# Fitting a nanobody to the helical face of a DUF1048 protein

The chemical problem on this DUF1048 domain-containing protein from Actinomycetes is that charged and greasy side chains share one largely helical surface. A binder has to cover the hydrocarbon without leaving buried charges unpaired. Our binder is a 123-residue nanobody. All structures and binding effects here come from calculation rather than from the bench.

Target sequence: MRNPIEYIVGDLEAKKQWREYKTRVKALPSAYRTAYKGLERYATIFGPVDHSDSMMNMFGDLVDLMERAAVDGHPVRDVVGEDPTDFMESFIDAYRGNGKSFVEKERFKLADSLDRAVAEQESRSAGEGGRQ

Starting nanobody: QVQLQESGGGLVQAGGSLRLSCAASERSFDLYTVGWFRQAPGREREFLAQINELLGIIYYAESVKDRTTISRDNAKNTVYLEMNNLNADDTGIYFCAATLILTKSPRTNFQYWGQGTQVTVSS

A model of the two together, with the target as the first chain:
């Protein structure tokens, strides 16, 4: 039987994430907010519904993209293009399967670069030891 | 608005390698998908590779993926294209391009283009 406090904390964390997400969407400039609502509805219907974490990761990253583009002063058409369905399907495809966020992807890149550095160091040491 | 500058072109011997750079003045260049294209005289522009650092997306054209690497140096706001085992068919003008628009496939839908750098492969 799960500890009620652990269950309540987990539930509260998810609720907090959802509230923060909604606040960020509401804070988008008007044109971005209008476009975002259409994209959000599309992704709710056709997105990676088999994993709730993938869905939240995708929405978090989508609002990140829109916020940064808006801060840089880009018109929303520069981001979504002439075919917003193609834009949204391209975005959704990145989260089907493992569903990783931008942050999670950076963590994998760091781990991978360190693995390559270690392999390079080991190969170099073996070669140097074999010569003299 | 976004200005792109290619460098690293020139004459290369067959079997050699090239390393091209694409530098940008844009503050938030990591938001952009950056692509490399090339065009030989009398031929259509050919997609080679693209990278979006923020989304972690890298895509290569099948024809060159076994000898091509695209990478980004965030500290220098620069994207690189490396290609090995060059042959005469690799001669052409190489272009850097950038866009905020995401697409499922590499297309000519890039919003901003550099002026290009000539690569000539001598046989």
């Amino acid at each position: 039987m799960r500890n009620p406090i652990e269950y309540i904390v987990g539930d509260l964390e998810a609720k907090k994430q959802w509230r923060e997400y909604k606040t960020r969407v509401k804070a988008l400039p008007s044109a971005y907010r209008t476009a975002y609502k259409g994209l959000e509805r599309y992704a709710t219907i056709f997105g990676p519904v088999d994993h709730s974490d993938s869905m939240m990761n995708m929405f978090g990253d989508l609002v990140d993209l829109m916020e940064r583009a808006a801060v840089d002063g880009h018109p929303v058409r520069d981001v979504v293009g002439e075919d917003p369905t193609d834009f949204m399907e391209s975005f959704i495809d990145a989260y089907r399967g493992n569903g990783k966020s931008f942050v999670e992807k950076e963590r994998f890149k760091l781990a991978d670069s360190l693995d390559r550095a270690v392999a390079e160091q080991e190969s170099r040491s073996a070669g140097e030891g074999g010569r003299q | 608005q976004v200005q792109l500058q290619e460098s690293g072109g020139g004459l290369v011997q067959a079997g050699g390698s090239l390393r091209l750079s694409c530098a940008a003045s844009e503050r938030s260049f990591d938001l952009y998908t950056v692509g490399w294209f090339r065009q030989a005289p009398g031929r259509e522009r050919e997609f080679l590779a693209q990278i979006n650092e923020l989304l972690g997306i890298i895509y290569y054209a099948e024809s060159v993926k076994d000898r091509t690497t695209i990478s980004r140096d965030n500290a220098k706001n620069t994207v690189y294209l490396e290609m090995n085992n060059l042959n005469a068919d690799d001669t052409g003008i190489y272009f850097c391009a950038a866009t905020l628009i995401l697409t499922k496939s590499p297309r000519t839908n890039f919003q901003y283009w550099g002026q290009g750098t000539q690569v000539t492969v001598s046989s």

Numbering is sequential along each chain, not an antibody scheme. Each mutant is compared with the template, meaning the best design so far, and replacements are always in the nanobody.

## CDR1 and the neighbouring loops

Arg27 to Pro with Gly56 to Phe gives a predicted decline in affinity from the template. Arg27 forms a salt bridge with target Asp72, which proline cannot do, while Gly56 has no stable contact. The mutant has no reliable docked structure, so the blame cannot be divided.

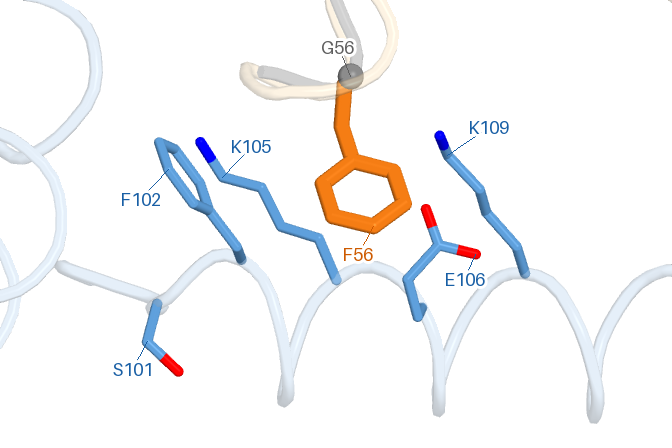
Gly56 to Phe, overlaid on the template's pose near target Phe102, Lys105 and Glu106, with the old side chain gray, the new one orange and target residues blue. Here and below, any dashes link polar atoms that lie close in one sampled model; a bond that most other predictions lack is treated as absent in the text.

With Leu31 to Phe and Lys104 to Arg, the binder is predicted to hold the target less firmly. Leu31 rests against target Arg68, and Lys104 has a backbone hydrogen bond to target Ser90 and a salt bridge to Asp93. Both new side chains are bulkier and may fit poorly, but the mutant's placement is too uncertain to tell.

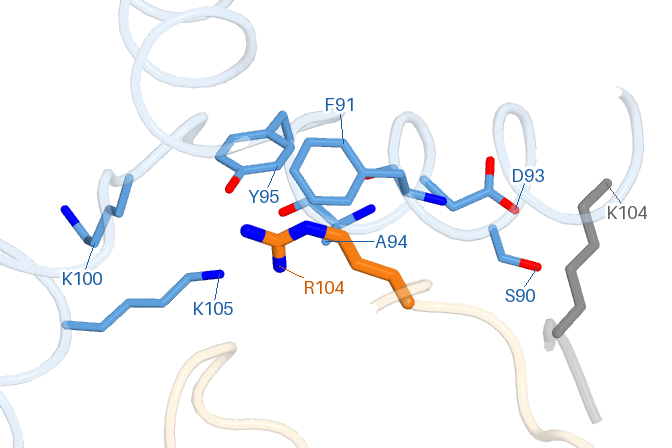
Lys104 to Arg, overlaid on the template's pose near target Ser90 and Asp93.

Here's what Leu102 to Asn does in the model: it lowers affinity. Leucine lies against target Phe87, and no dependable pose emerges with asparagine. A polar amide is probably a poor partner for that aromatic surface.

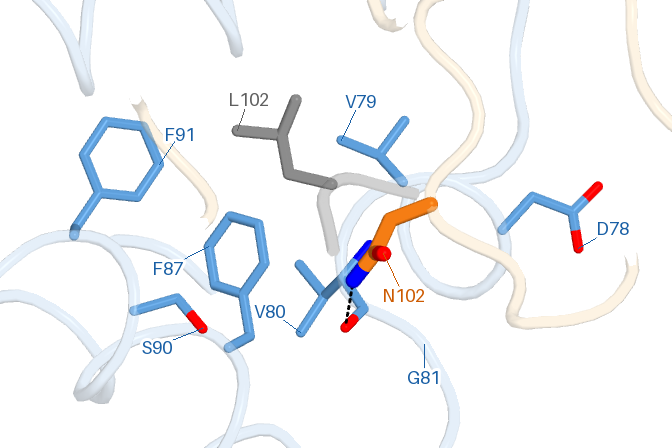
Leu102 to Asn, with target Val79, Phe87 and Phe91.

The Tyr32 to Gly mutant, modelled with the target, seems a weaker binder, and its position is unresolved. Glycine gives up both a hydrogen bond to target His74 and a ring that may brace the loop.

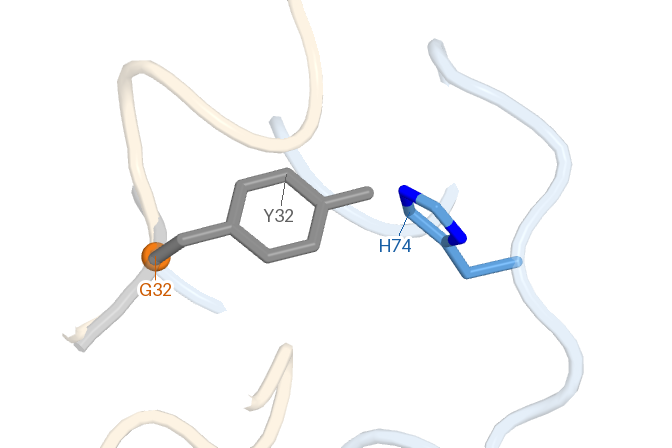
Tyr32 to Gly, overlaid on the template's pose beside target His74.

For predicted binding, Ser28 to His is detrimental. Serine hydrogen-bonds to target Asp72, and a larger imidazole may not manage the same geometry, though the mutant yields no trustworthy complex to inspect.

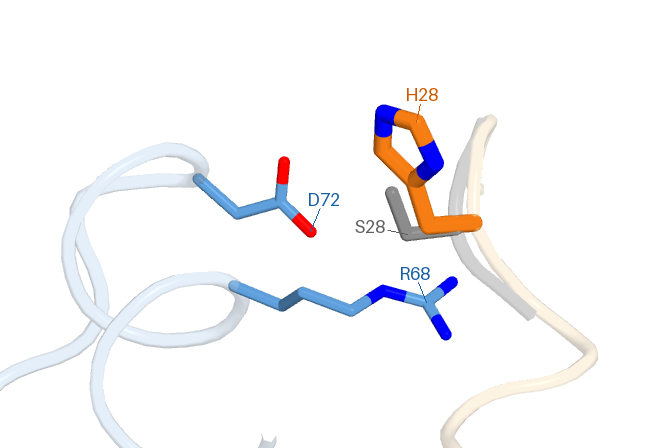
Ser28 to His, overlaid on the template's pose near target Arg68 and Asp72.

## CDR3 and its surroundings

Introduce Tyr32 to Phe with Leu102 to Ile and you get an improvement in computed binding. Phe32 only grazes target His74, which now hydrogen-bonds to nanobody Glu26. Ile102 reaches target Phe91 as well as Phe87, while nanobody Leu31 and Lys104 add packing against target Leu65 and Asp93, respectively. Wider hydrophobic coverage plausibly helps, and the tyrosine hydroxyl looks dispensable when the ring stays. Both replacements enter the template.

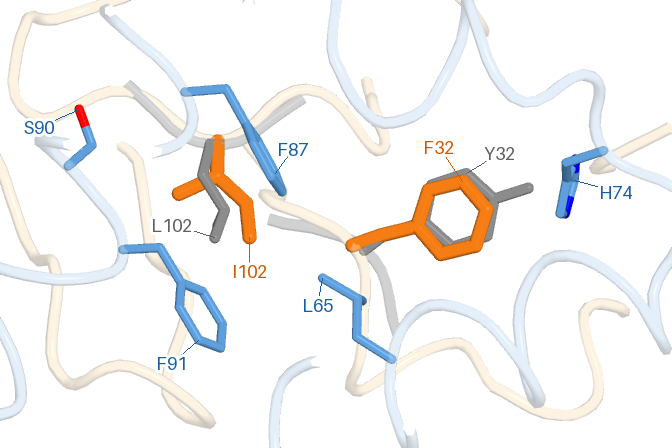
Leu102 to Ile and Tyr32 to Phe, with target His74, Phe87 and Phe91.

For Gln111 to Lys, the affinity prediction is an improvement over the template. Glutamine merely leans on target Asp78, whereas lysine adds a salt bridge. That charge pairing apparently outweighs a lost backbone hydrogen bond between nanobody Leu54 and target Lys105, and the approach of nanobody Glu53 to like-charged target Glu106. Lys111 is carried forward.

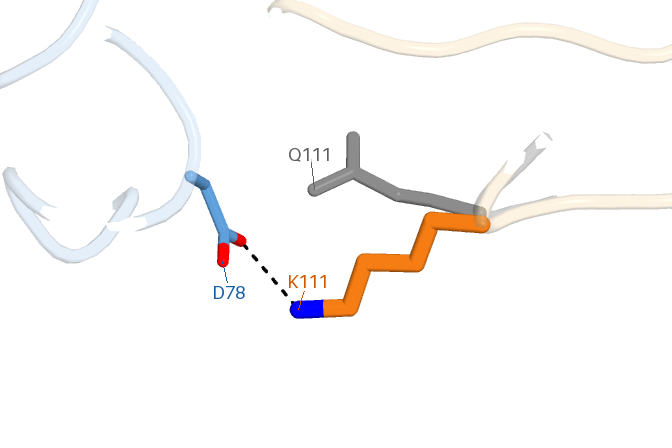
Gln111 to Lys, beside target Asp78.

## Around the target's Leu65 and Arg68

With Asp30 to Ser and Arg107 to Leu, the binder is expected to hold the target far less firmly. Asp30 forms a salt bridge with target Arg68, while Arg107 has no lasting contact. Losing the charge pair is the natural suspect, but there is no credible pose, and neither replacement is tested alone.

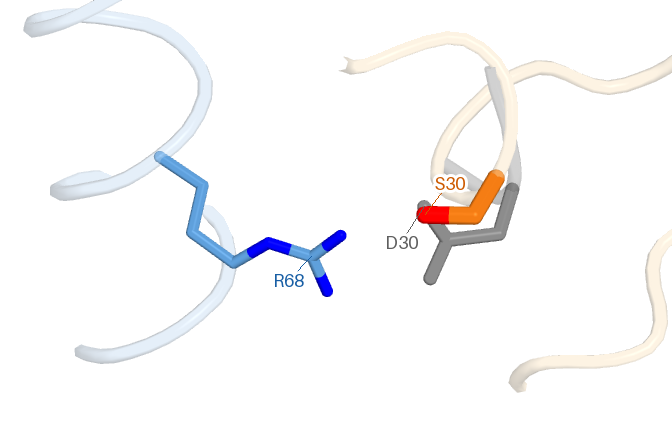
Asp30 to Ser, overlaid on the template's pose beside target Arg68.

Leu31 to Gln together with Ile101 to Thr lowers predicted affinity. Gln31 still touches target Leu65 and Arg68 and adds a hydrogen bond to the Leu65 backbone. Thr101 keeps the main-chain bond to target Asp78, trading packing on Gly81 for hydrogen bonds to the Val79 and Val80 backbone. Meanwhile, nanobody Glu53 moves away from target Glu106 and loses its salt bridge to Lys109, and nanobody Leu54 leaves target Phe102. New hydrogen bonds need not pay off, since polar groups must shed water to make them.

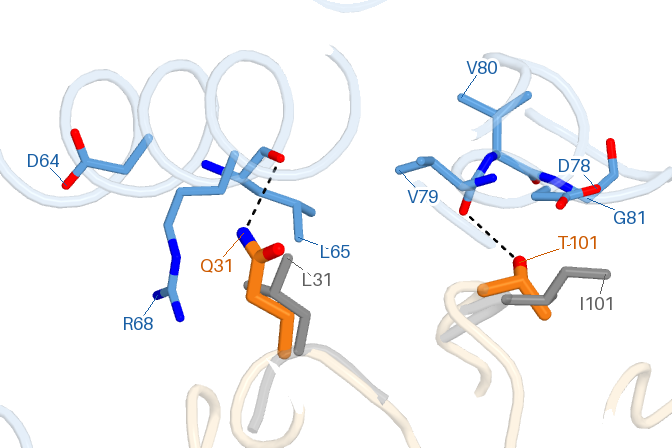
Ile101 to Thr and Leu31 to Gln, with target Leu65, Arg68, Asp78, Val79 and Val80.

The mutant combining Leu31 to Ile, Leu54 to Phe and Ile57 to Thr appears a stronger binder in the model. Ile31 adds target Ala69 to its contacts with Leu65 and Arg68. Position 54 moves from target Phe102 to Asp61, Asp64 and Leu65, and Thr57, previously without a steady partner, brushes target Ala94. Nanobody Ile102 gains packing on target Ser90 and Phe91, while Glu53 parts from target Glu106 and Lys109. Better helix coverage is a reasonable explanation, though no single replacement can claim it. All three join the template.

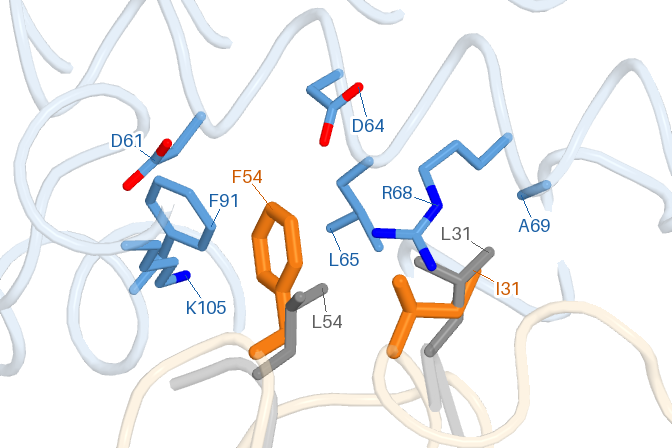
Leu54 to Phe and Leu31 to Ile, with target Asp61, Asp64, Leu65, Arg68 and Ala69.

## Along CDR3, from the target's Asp78 to Phe91

For computed binding, Ile101 to Gln with Thr108 to Glu is beneficial. Gln101 keeps the same main-chain hydrogen bond to target Asp78 and the packing on Gly81, and position 108 has no stable contact before or after. The contacts do not explain the gain. The template takes both.

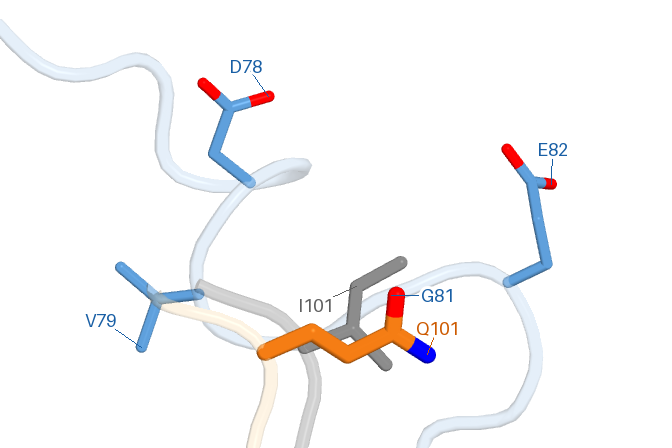
Ile101 to Gln, with target Asp78, Val79, Gly81 and Glu82.

Introduce Thr103 to Gly and you get essentially no shift in predicted binding. A hydrogen bond to target Asp86 gives way to a faint touch on Ser90. Nanobody Lys104 loses its backbone bond to that serine, while nanobody Ile58 gains target Phe108. The lost bonds may be worth little, or the new packing may offset them. The template keeps threonine.

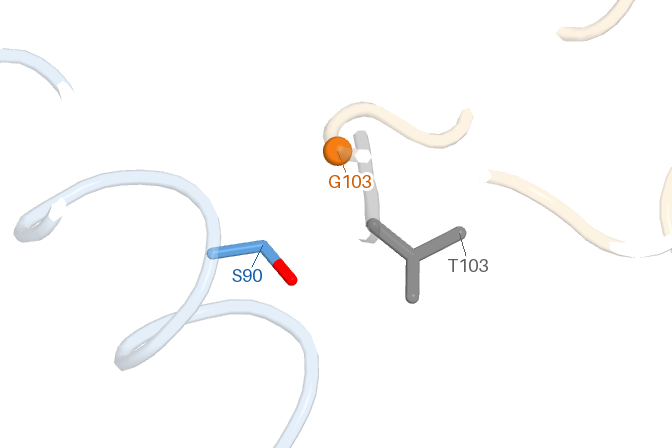
Thr103 to Gly near target Ser90, with the template overlaid on the mutant's pose.

For Ile102 to Gly with Lys111 to Arg, the affinity prediction is a steep decline. Arginine preserves the salt bridge to target Asp78. Glycine, however, scarcely reaches target Phe87 and Ser90 and loses Phe91, and nanobody Leu55 comes off target Ala94 and Tyr95. The emptied hydrophobic contact is the likelier cause, consistent with the asparagine result at 102.

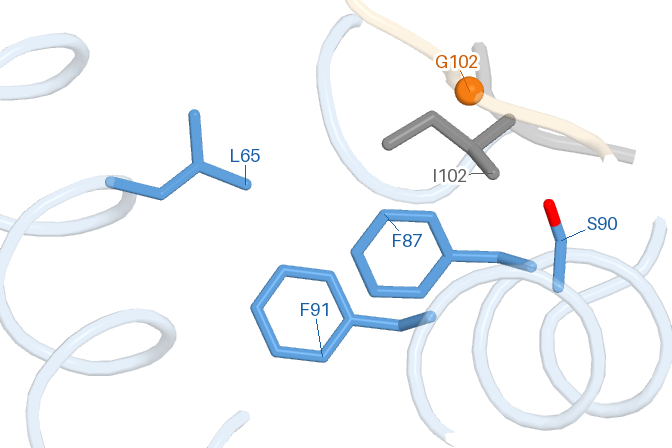
Ile102 to Gly, with target Leu65, Phe87, Ser90 and Phe91.

## CDR2 and the hydrophobic centre

With Phe54 to Gly and Leu100 to Phe, the modelled binder holds the target much less firmly. The first removes the ring covering target Asp61, Asp64 and Leu65. The second enlarges a side chain nestled against target His74, Asp78 and Val79. Either could be costly, and no convincing complex is found.

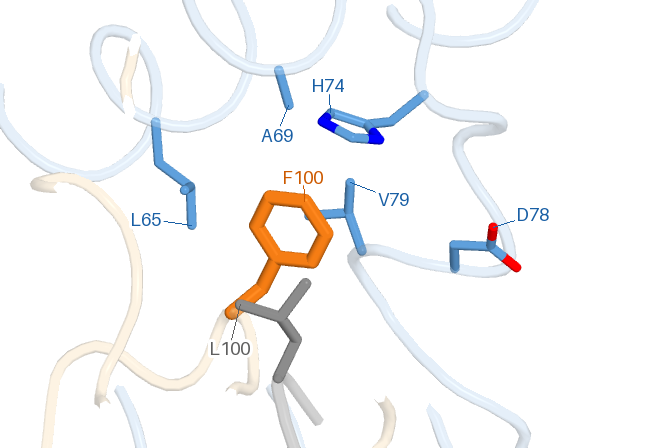
Leu100 to Phe, with target His74, Asp78 and Val79.

Here's what Glu53 to Asn plus Ser105 to Thr does: it raises predicted affinity. Glu53 touches target Phe108, but neither new residue has a steady contact, and nor does the original Ser105. The pose shifts, with nanobody Phe54 exchanging target Asp64 for Phe91, Thr103 settling against target Asp86, and Lys104 losing its backbone bond to target Ser90. The benefit may be indirect, through better aromatic packing. Both replacements are kept.

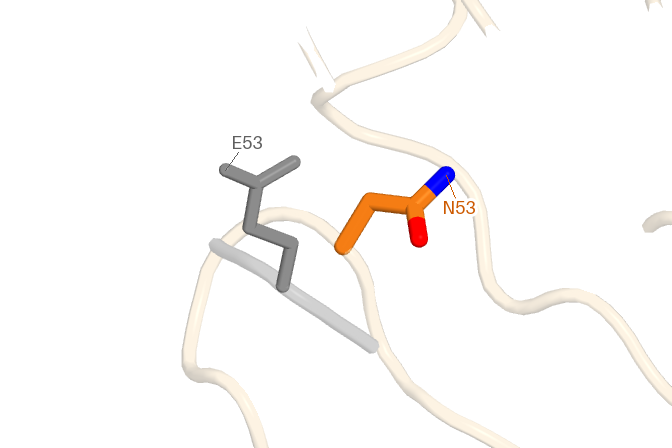
Glu53 to Asn, with the template overlaid on the mutant's pose and no target residue close enough to draw.

The Leu100 to Phe single mutant, modelled with the target, seems a far weaker binder. The ring touches the same target residues, His74, Asp78 and Val79, and nanobody Phe54 even regains target Asp64. Those contacts do not account for the drop, but a rigid ring may fit this spot badly. This replacement could also explain the loss when paired with Gly54.

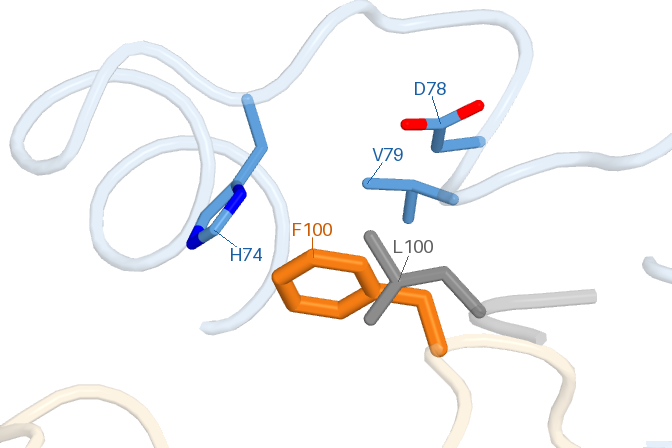
Leu100 to Phe, against target His74, Asp78 and Val79.

For predicted binding, Ile31 to Trp with Thr103 to Leu is severely detrimental. Ile31 fits against target Leu65, Arg68 and Ala69, where an indole may be too large. Leucine would put hydrocarbon beside target Asp86, threonine's partner. Without a reliable pose, both explanations remain guesses.

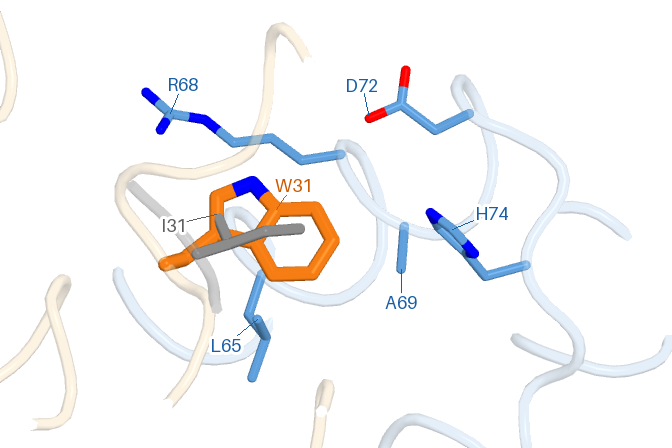
Ile31 to Trp, with target Leu65, Arg68, Ala69 and Asp72.

Introduce Arg27 to Gln, Phe54 to Leu and Leu100 to Asn and you get a large decline in expected binding. Together they remove the charge paired with target Asp72, shrink the group against target Asp61, Leu65 and Phe91, and make the contact with target Val79 polar. The docking is uncertain, and the three effects cannot be separated.

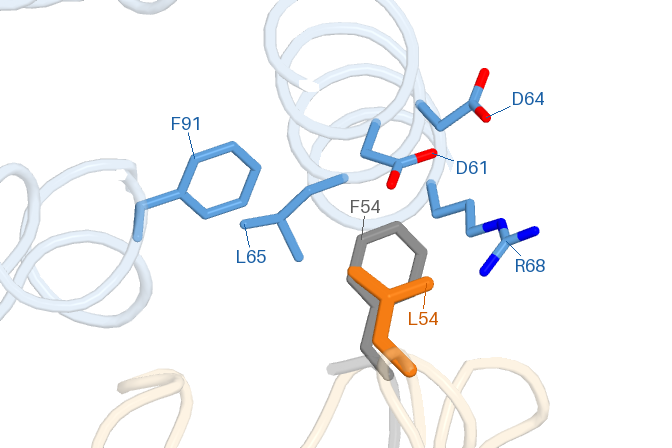
Phe54 to Leu, with target Asp61, Leu65 and Phe91.

## What this target wants

The best design is the template that last gained Asn53 and Thr105. It also carries Ile31, Phe32, Phe54, Thr57, Gln101, Ile102, Glu108 and Lys111. It has a confidently modelled interface and is predicted to bind far better than the starting nanobody.

Final nanobody: QVQLQESGGGLVQAGGSLRLSCAASERSFDIFTVGWFRQAPGREREFLAQINNFLGTIYYAESVKDRTTISRDNAKNTVYLEMNNLNADDTGIYFCAATLQITKTPRENFKYWGQGTQVTVSS

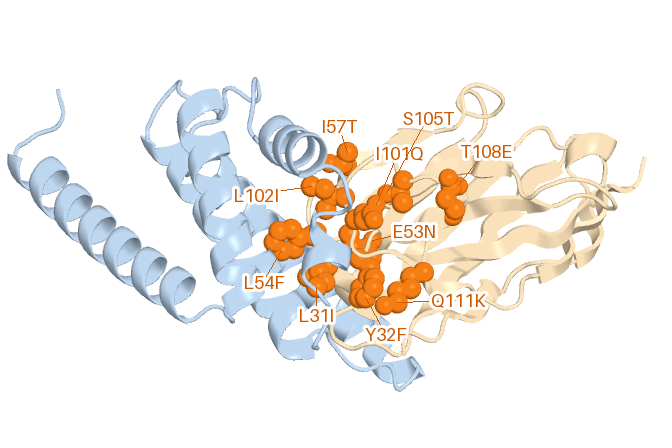
The whole final complex, with the target pale blue, the nanobody pale orange and side chains that differ from the start as orange spheres.

The predictions favor a closely fitted hydrophobic centre. Nanobody Leu100 covers target His74 and Val79, Ile102 covers target Phe87 and Phe91, and Ile31 lies against target Leu65 and Ala69. In CDR2, Phe54 spans target Leu65 and Phe91, while Leu55 meets target Phe91, Ala94 and Tyr95.

Around that centre, they favor complementary polar groups: Arg27 and a small hydrogen-bonding Ser28 for target Asp72, Asp30 for target Arg68, and Lys111 for target Asp78, which also bonds to the main chain of nanobody residue 101. The evidence is most direct at 28 and 111, where single replacements were tested.

The predictions argue against a phenyl ring at 100, a polar or missing side chain at 102, histidine at 28 and glycine at 32. More tentatively, since these changes came only in combinations, avoid aromatic bulk at 31, glycine at 54 and loss of the charges at 27 and 30.